# Mutating a minibinder against a prenyltransferase toroid protein

The target, a prenyltransferase alpha-alpha toroid domain-containing protein from Pentapetalae (possibly just one domain): MPHLATTYAAVNSLITLGGQAALSSINRDKVYAFLQRMKDPSGCFRMHEKGELDVRACYTAISVASILNILDYQLVENVGNYIISCQTYEGGIAGEPGSEAHGGYTFCGLATMILINEAHRLDLPAVIVTLNSNRLVVL

The starting 68-residue minibinder: QLSEEVEEAQRAFMRALEAYAERLERDDDDDEDEDERERLYRELRRAATRFGLKLMESGLFFYLFARQ

Modelled complex:
Amino acid sequence: MPHLATTYAAVNSLITLGGQAALSSINRDKVYAFLQRMKDPSGCFRMHEKGELDVRACYTAISVASILNILDYQLVENVGNYIISCQTYEGGIAGEPGSEAHGGYTFCGLATMILINEAHRLDLPAVIVTLNSNRLVVL
Amino acid sequence: QLSEEVEEAQRAFMRALEAYAERLERDDDDDEDEDERERLYRELRRAATRFGLKLMESGLFFYLFARQ
Repeated sequence: MPHLATTYAAVNSLITLGGQAALSSINRDKVYAFLQRMKDPSGCFRMHEKGELDVRACYTAISVASILNILDYQLVENVGNYIISCQTYEGGIAGEPGSEAHGGYTFCGLATMILINEAHRLDLPAVIVTLNSNRLVVL
Repeated sequence: QLSEEVEEAQRAFMRALEAYAERLERDDDDDEDEDERERLYRELRRAATRFGLKLMESGLFFYLFARQ
């Protein structure tokens, strides 16, 4: 089953082994089509076909697109709005609107906003306090 | 427990994030401030990308997503 997490892992492994040049082995058109299929009109992505919407999927999709230089307006559309809707009053970011924030979700949401140049839309001081409280990645 | 490389990348990311956030809080809108803000943003973007790579290399990527 095609899955964003394995796609991201494959891209990162190629970078580690041979840098940007190693990415030439990837069919960018097929990856782009897959990212579009995972994209929801709300701005969020799902990890796999018919999966649930997931802020972590937003990160993996946007990160892959950024690394492969295939990020465009269509992929970015509404992503920032969705991430903002996941921010809690305490400043962290949840996996979906109304849920509890976690460090992993908070990193994924924040990194997504950074990659699409919309980090200024977040309450960054509150995000930073949240990340410093529990380390960036919550285990 | 994170590897030293992951912790270093995390600290670098947090420093870049704090610098960018502090720059955004300043209330002076001139051209030099815009250039510095863009430079800090590029540094933040690079640090975030590197941290993500280190999470994958360390195996913590699967831990982050496997607990879905």

The site was a largely helical, hydrophobic surface. The binder's first helix lay against target F107, L110, I114 and the stretch from H120 to L131. Its second ran from target I114 and L115 across to Y8, N12 and T16, and its third reached target M47, R56 and T60.

All structures and binding effects here came from computation, not measurement. Each mutant was built on the baseline, meaning the best design up to that point.

## F13→Y/Y20→I/A21→F

In the binder's first helix, F13 packed against target F107, L110 and I114, while Y20 and A21 both met target L124. Should these mutations be adopted, the prediction was a far weaker hold on the target.

No reliable pose emerged. A hydroxyl in a greasy patch or a bulky ring replacing alanine could each have caused trouble, but their effects could not be separated.

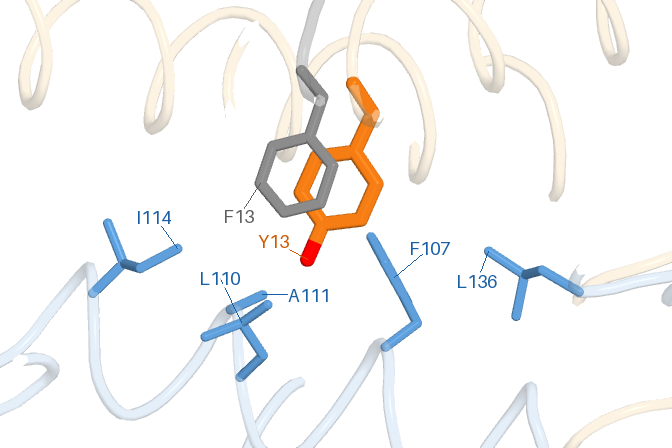
F13→Y near target F107, L110 and I114, with the old side chain gray, the new one orange and target residues blue. Dashes in these pictures mark polar contacts in a single prediction; a bond that most other predictions lack is treated as absent in the text.

## Q10→E/A48→L

Binder Q10 grazed target V137, and A48 in the second helix just reached target F107 and I114. Were the binder to take on both mutations, the expected result was essentially no change in binding.

E10 stayed marginal, while L48 packed against target F107, A111, I114 and L115. Binder L64 and Q68 lost packing elsewhere, possibly offsetting that gain. Neither mutation was kept.

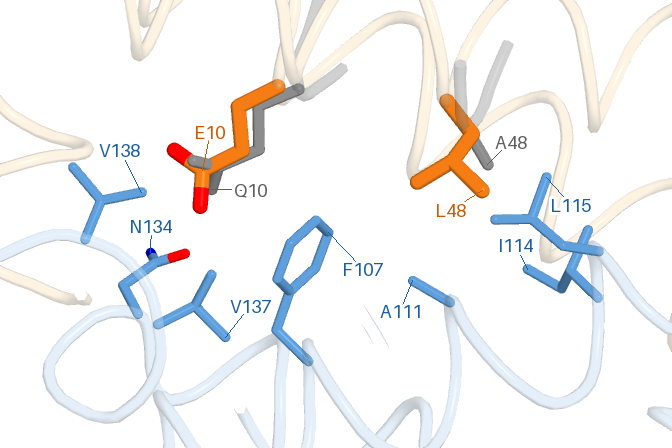
A48→L and Q10→E with target F107, I114, L115 and V137.

## E7→A/Y41→H/F65→L

Binder E7 had no steady contact. Y41 packed on target I114 and N117 and hydrogen-bonded to the I114 backbone, while F65 in the third helix lay against target M47, R56 and T60. For this mutant, predicted binding strength grew, and it became the baseline.

A7 remained off the interface. H41 kept the packing but hydrogen-bonded to target N117 instead. L65 gave up target T60 and gained a backbone hydrogen bond to R56. The smaller side chains may have seated better, though no single mutation could be credited.

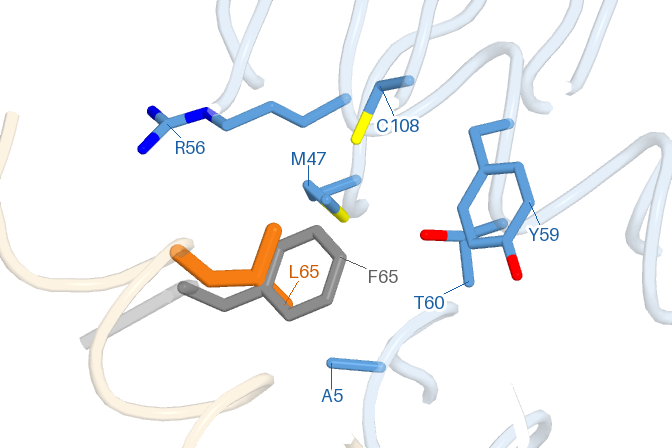
F65→L among target M47, R56 and T60.

## H41→Y/M56→F

Binder H41 sat on target I114 and N117, and M56 in the second helix covered target Y8, A9 and N12. Relative to the baseline, this pair was predicted to bind about the same.

Y41 recovered its hydrogen bond to the target backbone, and F56 added target S13, while a few contacts elsewhere disappeared. Either ring seemed workable at position 41. The baseline stayed.

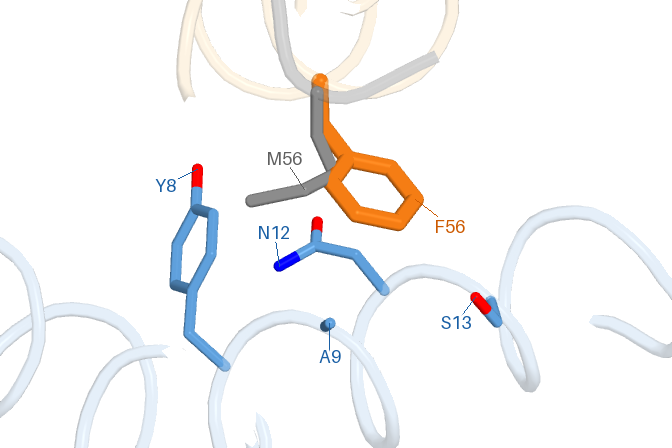
M56→F beside target Y8, A9, N12 and S13.

## F61→M/F62→E

In the third helix, binder F61 touched target Y8 and Y59, and F62 touched target A5 and A9. With these mutations adopted, the model had the target held about equally tightly.

M61 shifted to target F107 and C108, and E62 made no steady contact. Binder L60 and L65 gained packing as M56 and E57 lost contacts, suggesting an even trade. The pair was not retained.

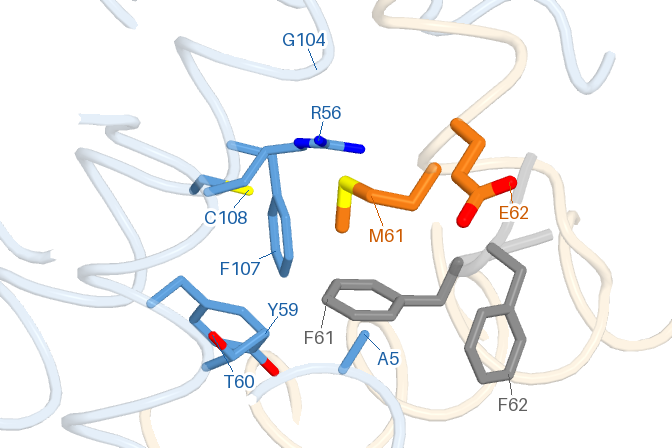
F61→M and F62→E with target A5, Y59, F107 and C108.

## L53→M/R67→E

Binder L53 rested on target N12, while R67 in the tail had no lasting contact. Were both replaced, the computed result was much the same binding.

M53 additionally reached target I15, and E67 stayed free. Reversing a charge outside the interface plausibly mattered little. The baseline was unchanged.

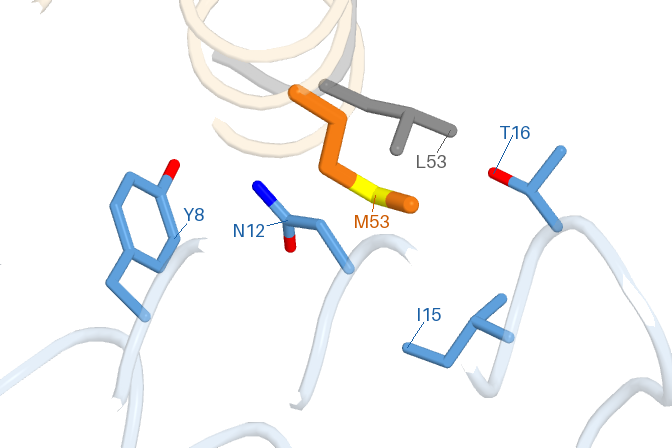
L53→M near target N12 and I15.

## L24→P/R67→E

Binder L24, in the first helix, packed on target H120, and R67 was unengaged. For this mutant, predicted binding strength shrank, so it was dropped.

P24 lost the H120 contact, binder H41 came off target I114, and E67 only brushed target R56. Since R67→E had been tolerated in the previous mutant, proline was the likelier cause. It lacks the backbone NH that a helix needs for hydrogen bonding.

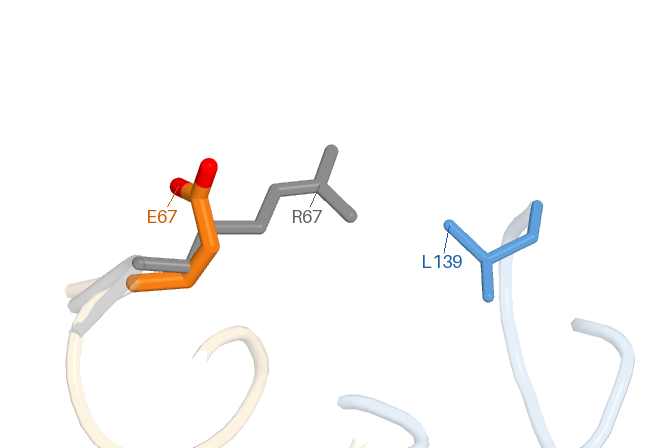
R67→E with target L139.

## A7→Q/R67→H

Neither binder A7 nor R67 touched the target consistently. Compared with the baseline, this mutant was expected to bind about as well.

Q7 made no steady contact and H67 only skimmed target R56, as might be expected of peripheral positions. Neither was carried forward.

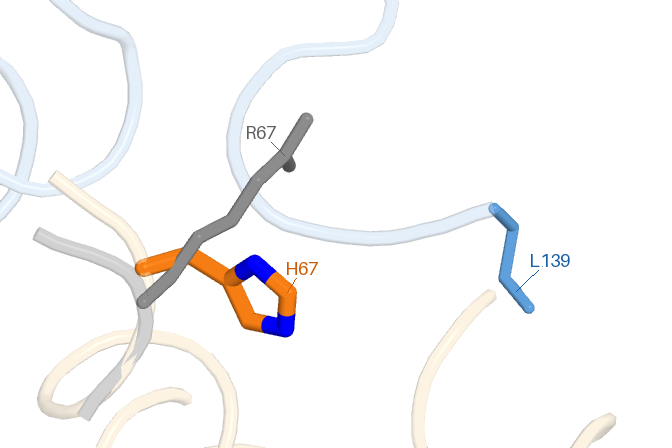
R67→H with target L139.

## L24→M/M56→S

Binder L24 met target H120, and M56 spanned target Y8, A9 and N12. Should both be swapped, the modelled grip on the target would stay about as tight.

M24 kept only a light touch on H120. S56 lost target Y8 and A9 but hydrogen-bonded to N12, perhaps compensating. Position 56 thus appeared to accept a small polar residue as well as a large hydrophobic one. The baseline stood.

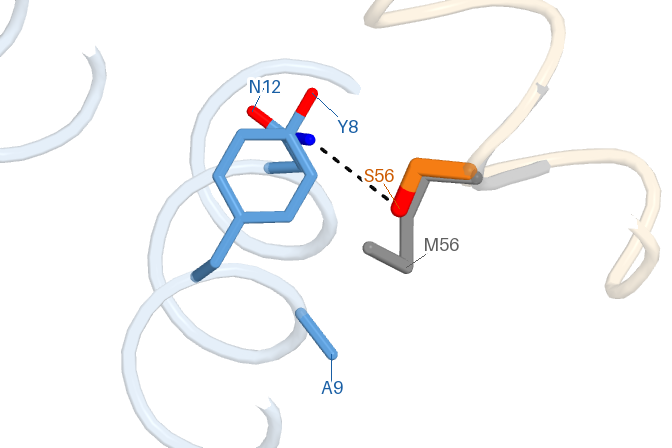
M56→S beside target Y8, A9 and N12.

## S3→P/F61→L

Binder S3 lay in the N-terminal loop without steady contact, and F61 packed on target Y8 and Y59. Were the binder to take on this pair, the predicted result was an improvement in binding. It became the new baseline.

P3 stayed off the target, and L61 kept both tyrosines. Binder F62, L64 and L65 gained packing on target T6, R56 and Y8 respectively, although L65 lost its backbone hydrogen bond. Leucine may have let the third helix settle closer, or proline may have steadied the start of the first.

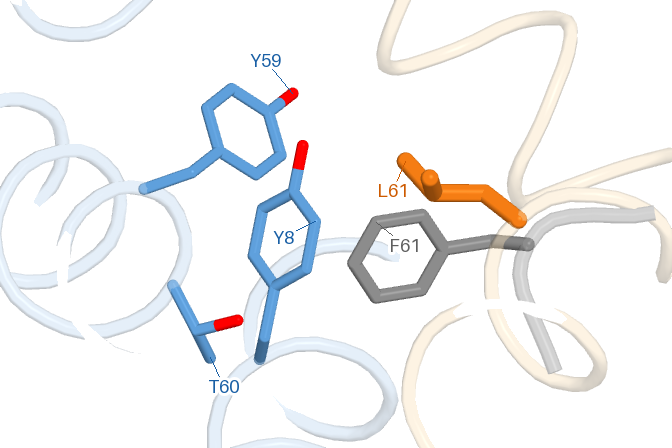
F61→L against target Y8, Y59 and T60.

## L61→M/A66→F

Binder L61 lay on target Y8 and Y59, while A66 in the third helix had no regular partner. For this mutant, computed binding strength held roughly level.

M61 kept the tyrosines, and F66 reached target H3 and A5. However, binder L55 lost target F107, F62 lost target A5, and E57 lost its hydrogen bond to target T16, possibly cancelling the gain. Neither mutation was kept.

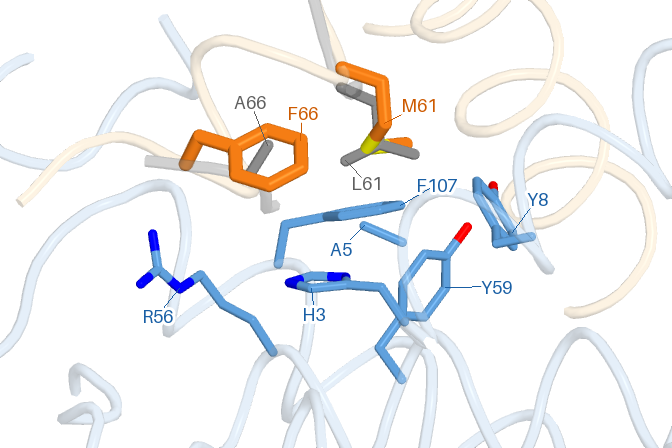
L61→M and A66→F with target H3, A5, Y8 and Y59.

## F13→W/L64→V

Binder F13 sat against target F107, L110 and I114. L64 packed on target R56 and G104, with a backbone hydrogen bond to R56. Relative to the baseline, this mutant was predicted to bind far worse, and it was discarded.

W13 traded target I114 for L131. V64 kept the hydrogen bond but packed on target V138 instead of R56, and binder F62 lost its packing altogether. The larger indole may have shifted the binder, or valine, a poor helix former, may have unsettled the third helix.

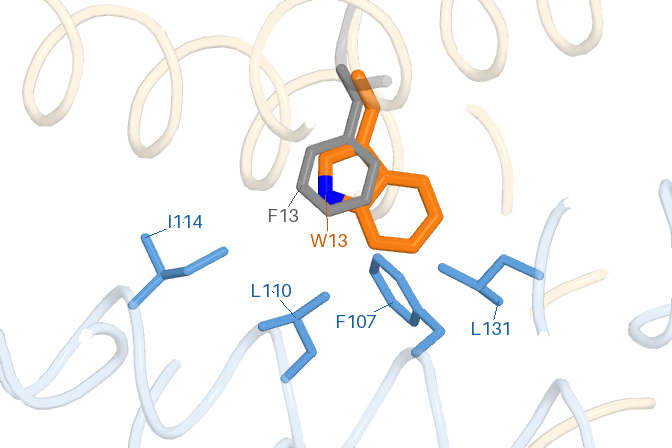
F13→W among target F107, L110, I114 and L131.

## F13→M/R45→M

Binder F13 bridged target F107, L110 and I114, and R45 in the second helix lay along target I114 and L115. With both mutations adopted, the target was expected to be held more weakly, so the baseline remained.

M13 retained only F107, while M45 kept both of arginine's partners. A flexible chain probably covered the patch less well than a phenyl ring, though R45→M may also have contributed.

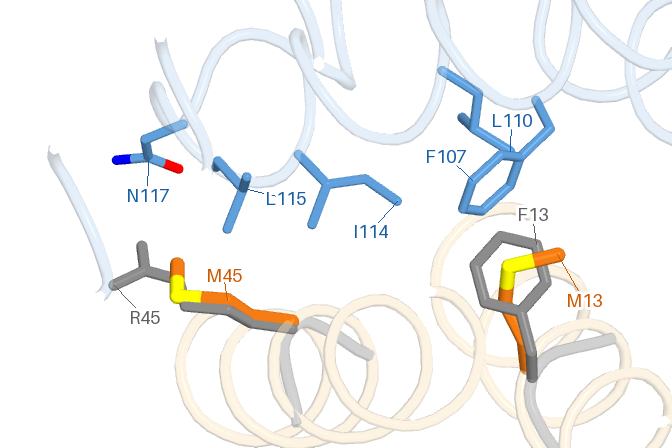
R45→M and F13→M with target F107, L110, I114 and L115.

## L24→V/F62→P

Binder L24 touched target H120, and F62 covered target A5, T6 and A9. Were these mutations made, the modelled result was no real change in binding.

V24 still reached H120. P62 made no steady contact, but binder E25, H41 and L65 gained contacts elsewhere. As with F62→E, the ring appeared dispensable. The pair was not adopted.

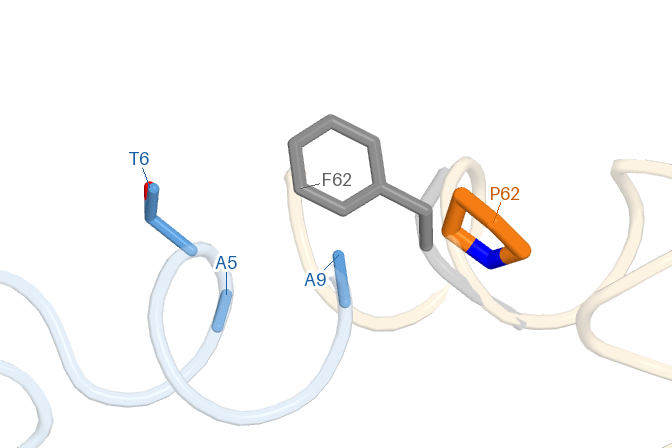
F62→P near target A5, T6 and A9.

## R45→M/F62→H

Binder R45 packed on target I114 and L115, and F62 on target A5, T6 and A9. For this mutant, predicted binding strength fell, and it was set aside.

M45 preserved its packing, H62 had no stable partner, and binder L65 lost target Y8. Other mutants had tolerated losing F62, whereas both carrying R45→M fared worse. That cast suspicion on removing the arginine, although its contacts did not explain why.

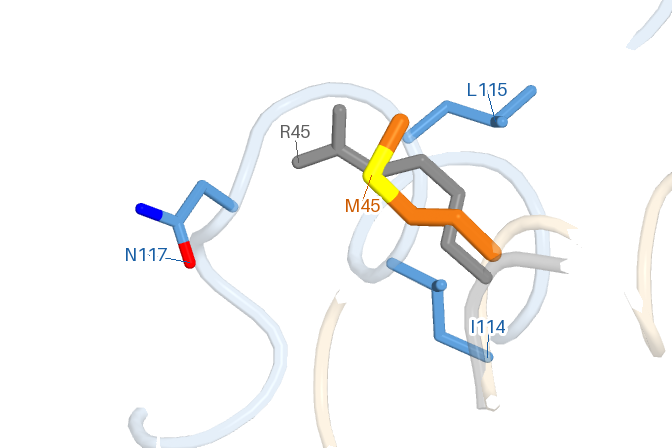
R45→M beside target I114, L115 and N117.

## L60→E/R67→T

Binder L60 in the third helix packed on target V138. In this baseline, R67 made a backbone hydrogen bond to target R56, bringing two positive charges close. Against the baseline, the mutant was predicted to bind about the same.

E60 merely brushed target L139, and T67 was left with a faint touch on R56. Relief of charge repulsion and new contacts from binder Q68 may have balanced the losses. The baseline stayed.

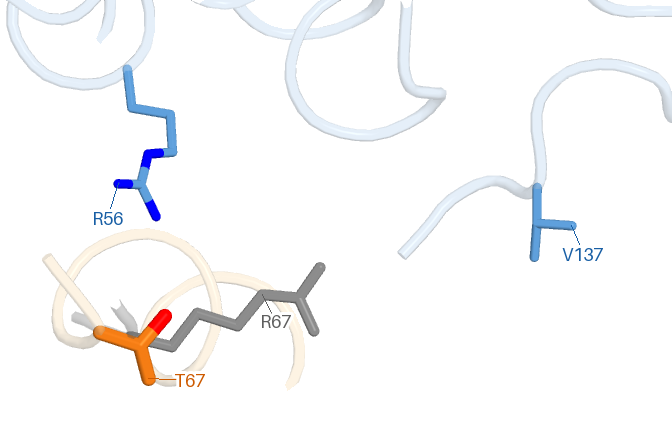
R67→T with target R56 and V137.

## L17→R/E18→K/L44→W

Binder L17 packed on target L110 and I128, E18 on target I128, and L44 on target I114. Should all three mutations be adopted, the predicted hold on the target would be far weaker, and they were rejected.

The model found no dependable pose. Burying arginine among aliphatic side chains and crowding in tryptophan were both plausible causes, and the charge reversal at 18 could not be excluded.

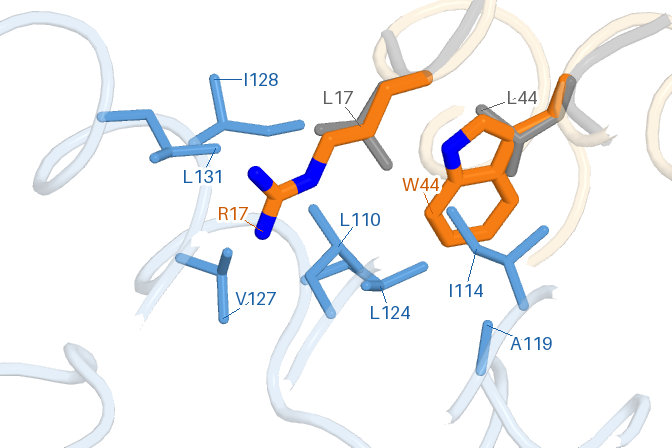
L17→R and L44→W laid onto the earlier design's pose, near target L110, I114 and I128.

## The final design and what the target wants

The best design carried S3→P/E7→A/Y41→H/F61→L/F65→L. It was predicted to bind better than the start, with a confidently modelled interface.

Its sequence: QLPEEVAEAQRAFMRALEAYAERLERDDDDDEDEDERERLHRELRRAATRFGLKLMESGLLFYLLARQ

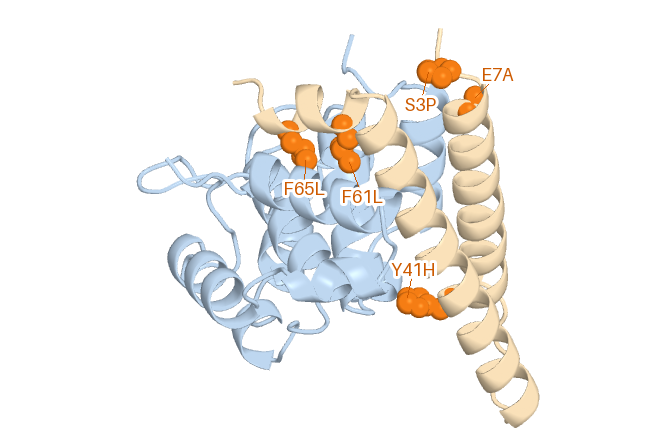
The whole final complex, with the target pale blue, the binder pale orange and side chains that differ from the start as orange spheres.

The predictions favored a closely fitted hydrophobic core over target F107, L110, I114 and I128, supplied by binder F13, L17 and L44. Every mutant that altered F13 did worse, though always alongside other mutations. In the second helix, they favored keeping R45 and accepted histidine or tyrosine at 41. In the third, they favored leucines at 61, 64 and 65, against target Y8, Y59, M47 and R56.

Binder positions 7, 56, 62 and 67 looked permissive, and extra contacts from 48 or 66 brought no predicted gain. The changes to avoid, on these predictions, were added bulk or charge in the core, proline at 24 and probably methionine at 45.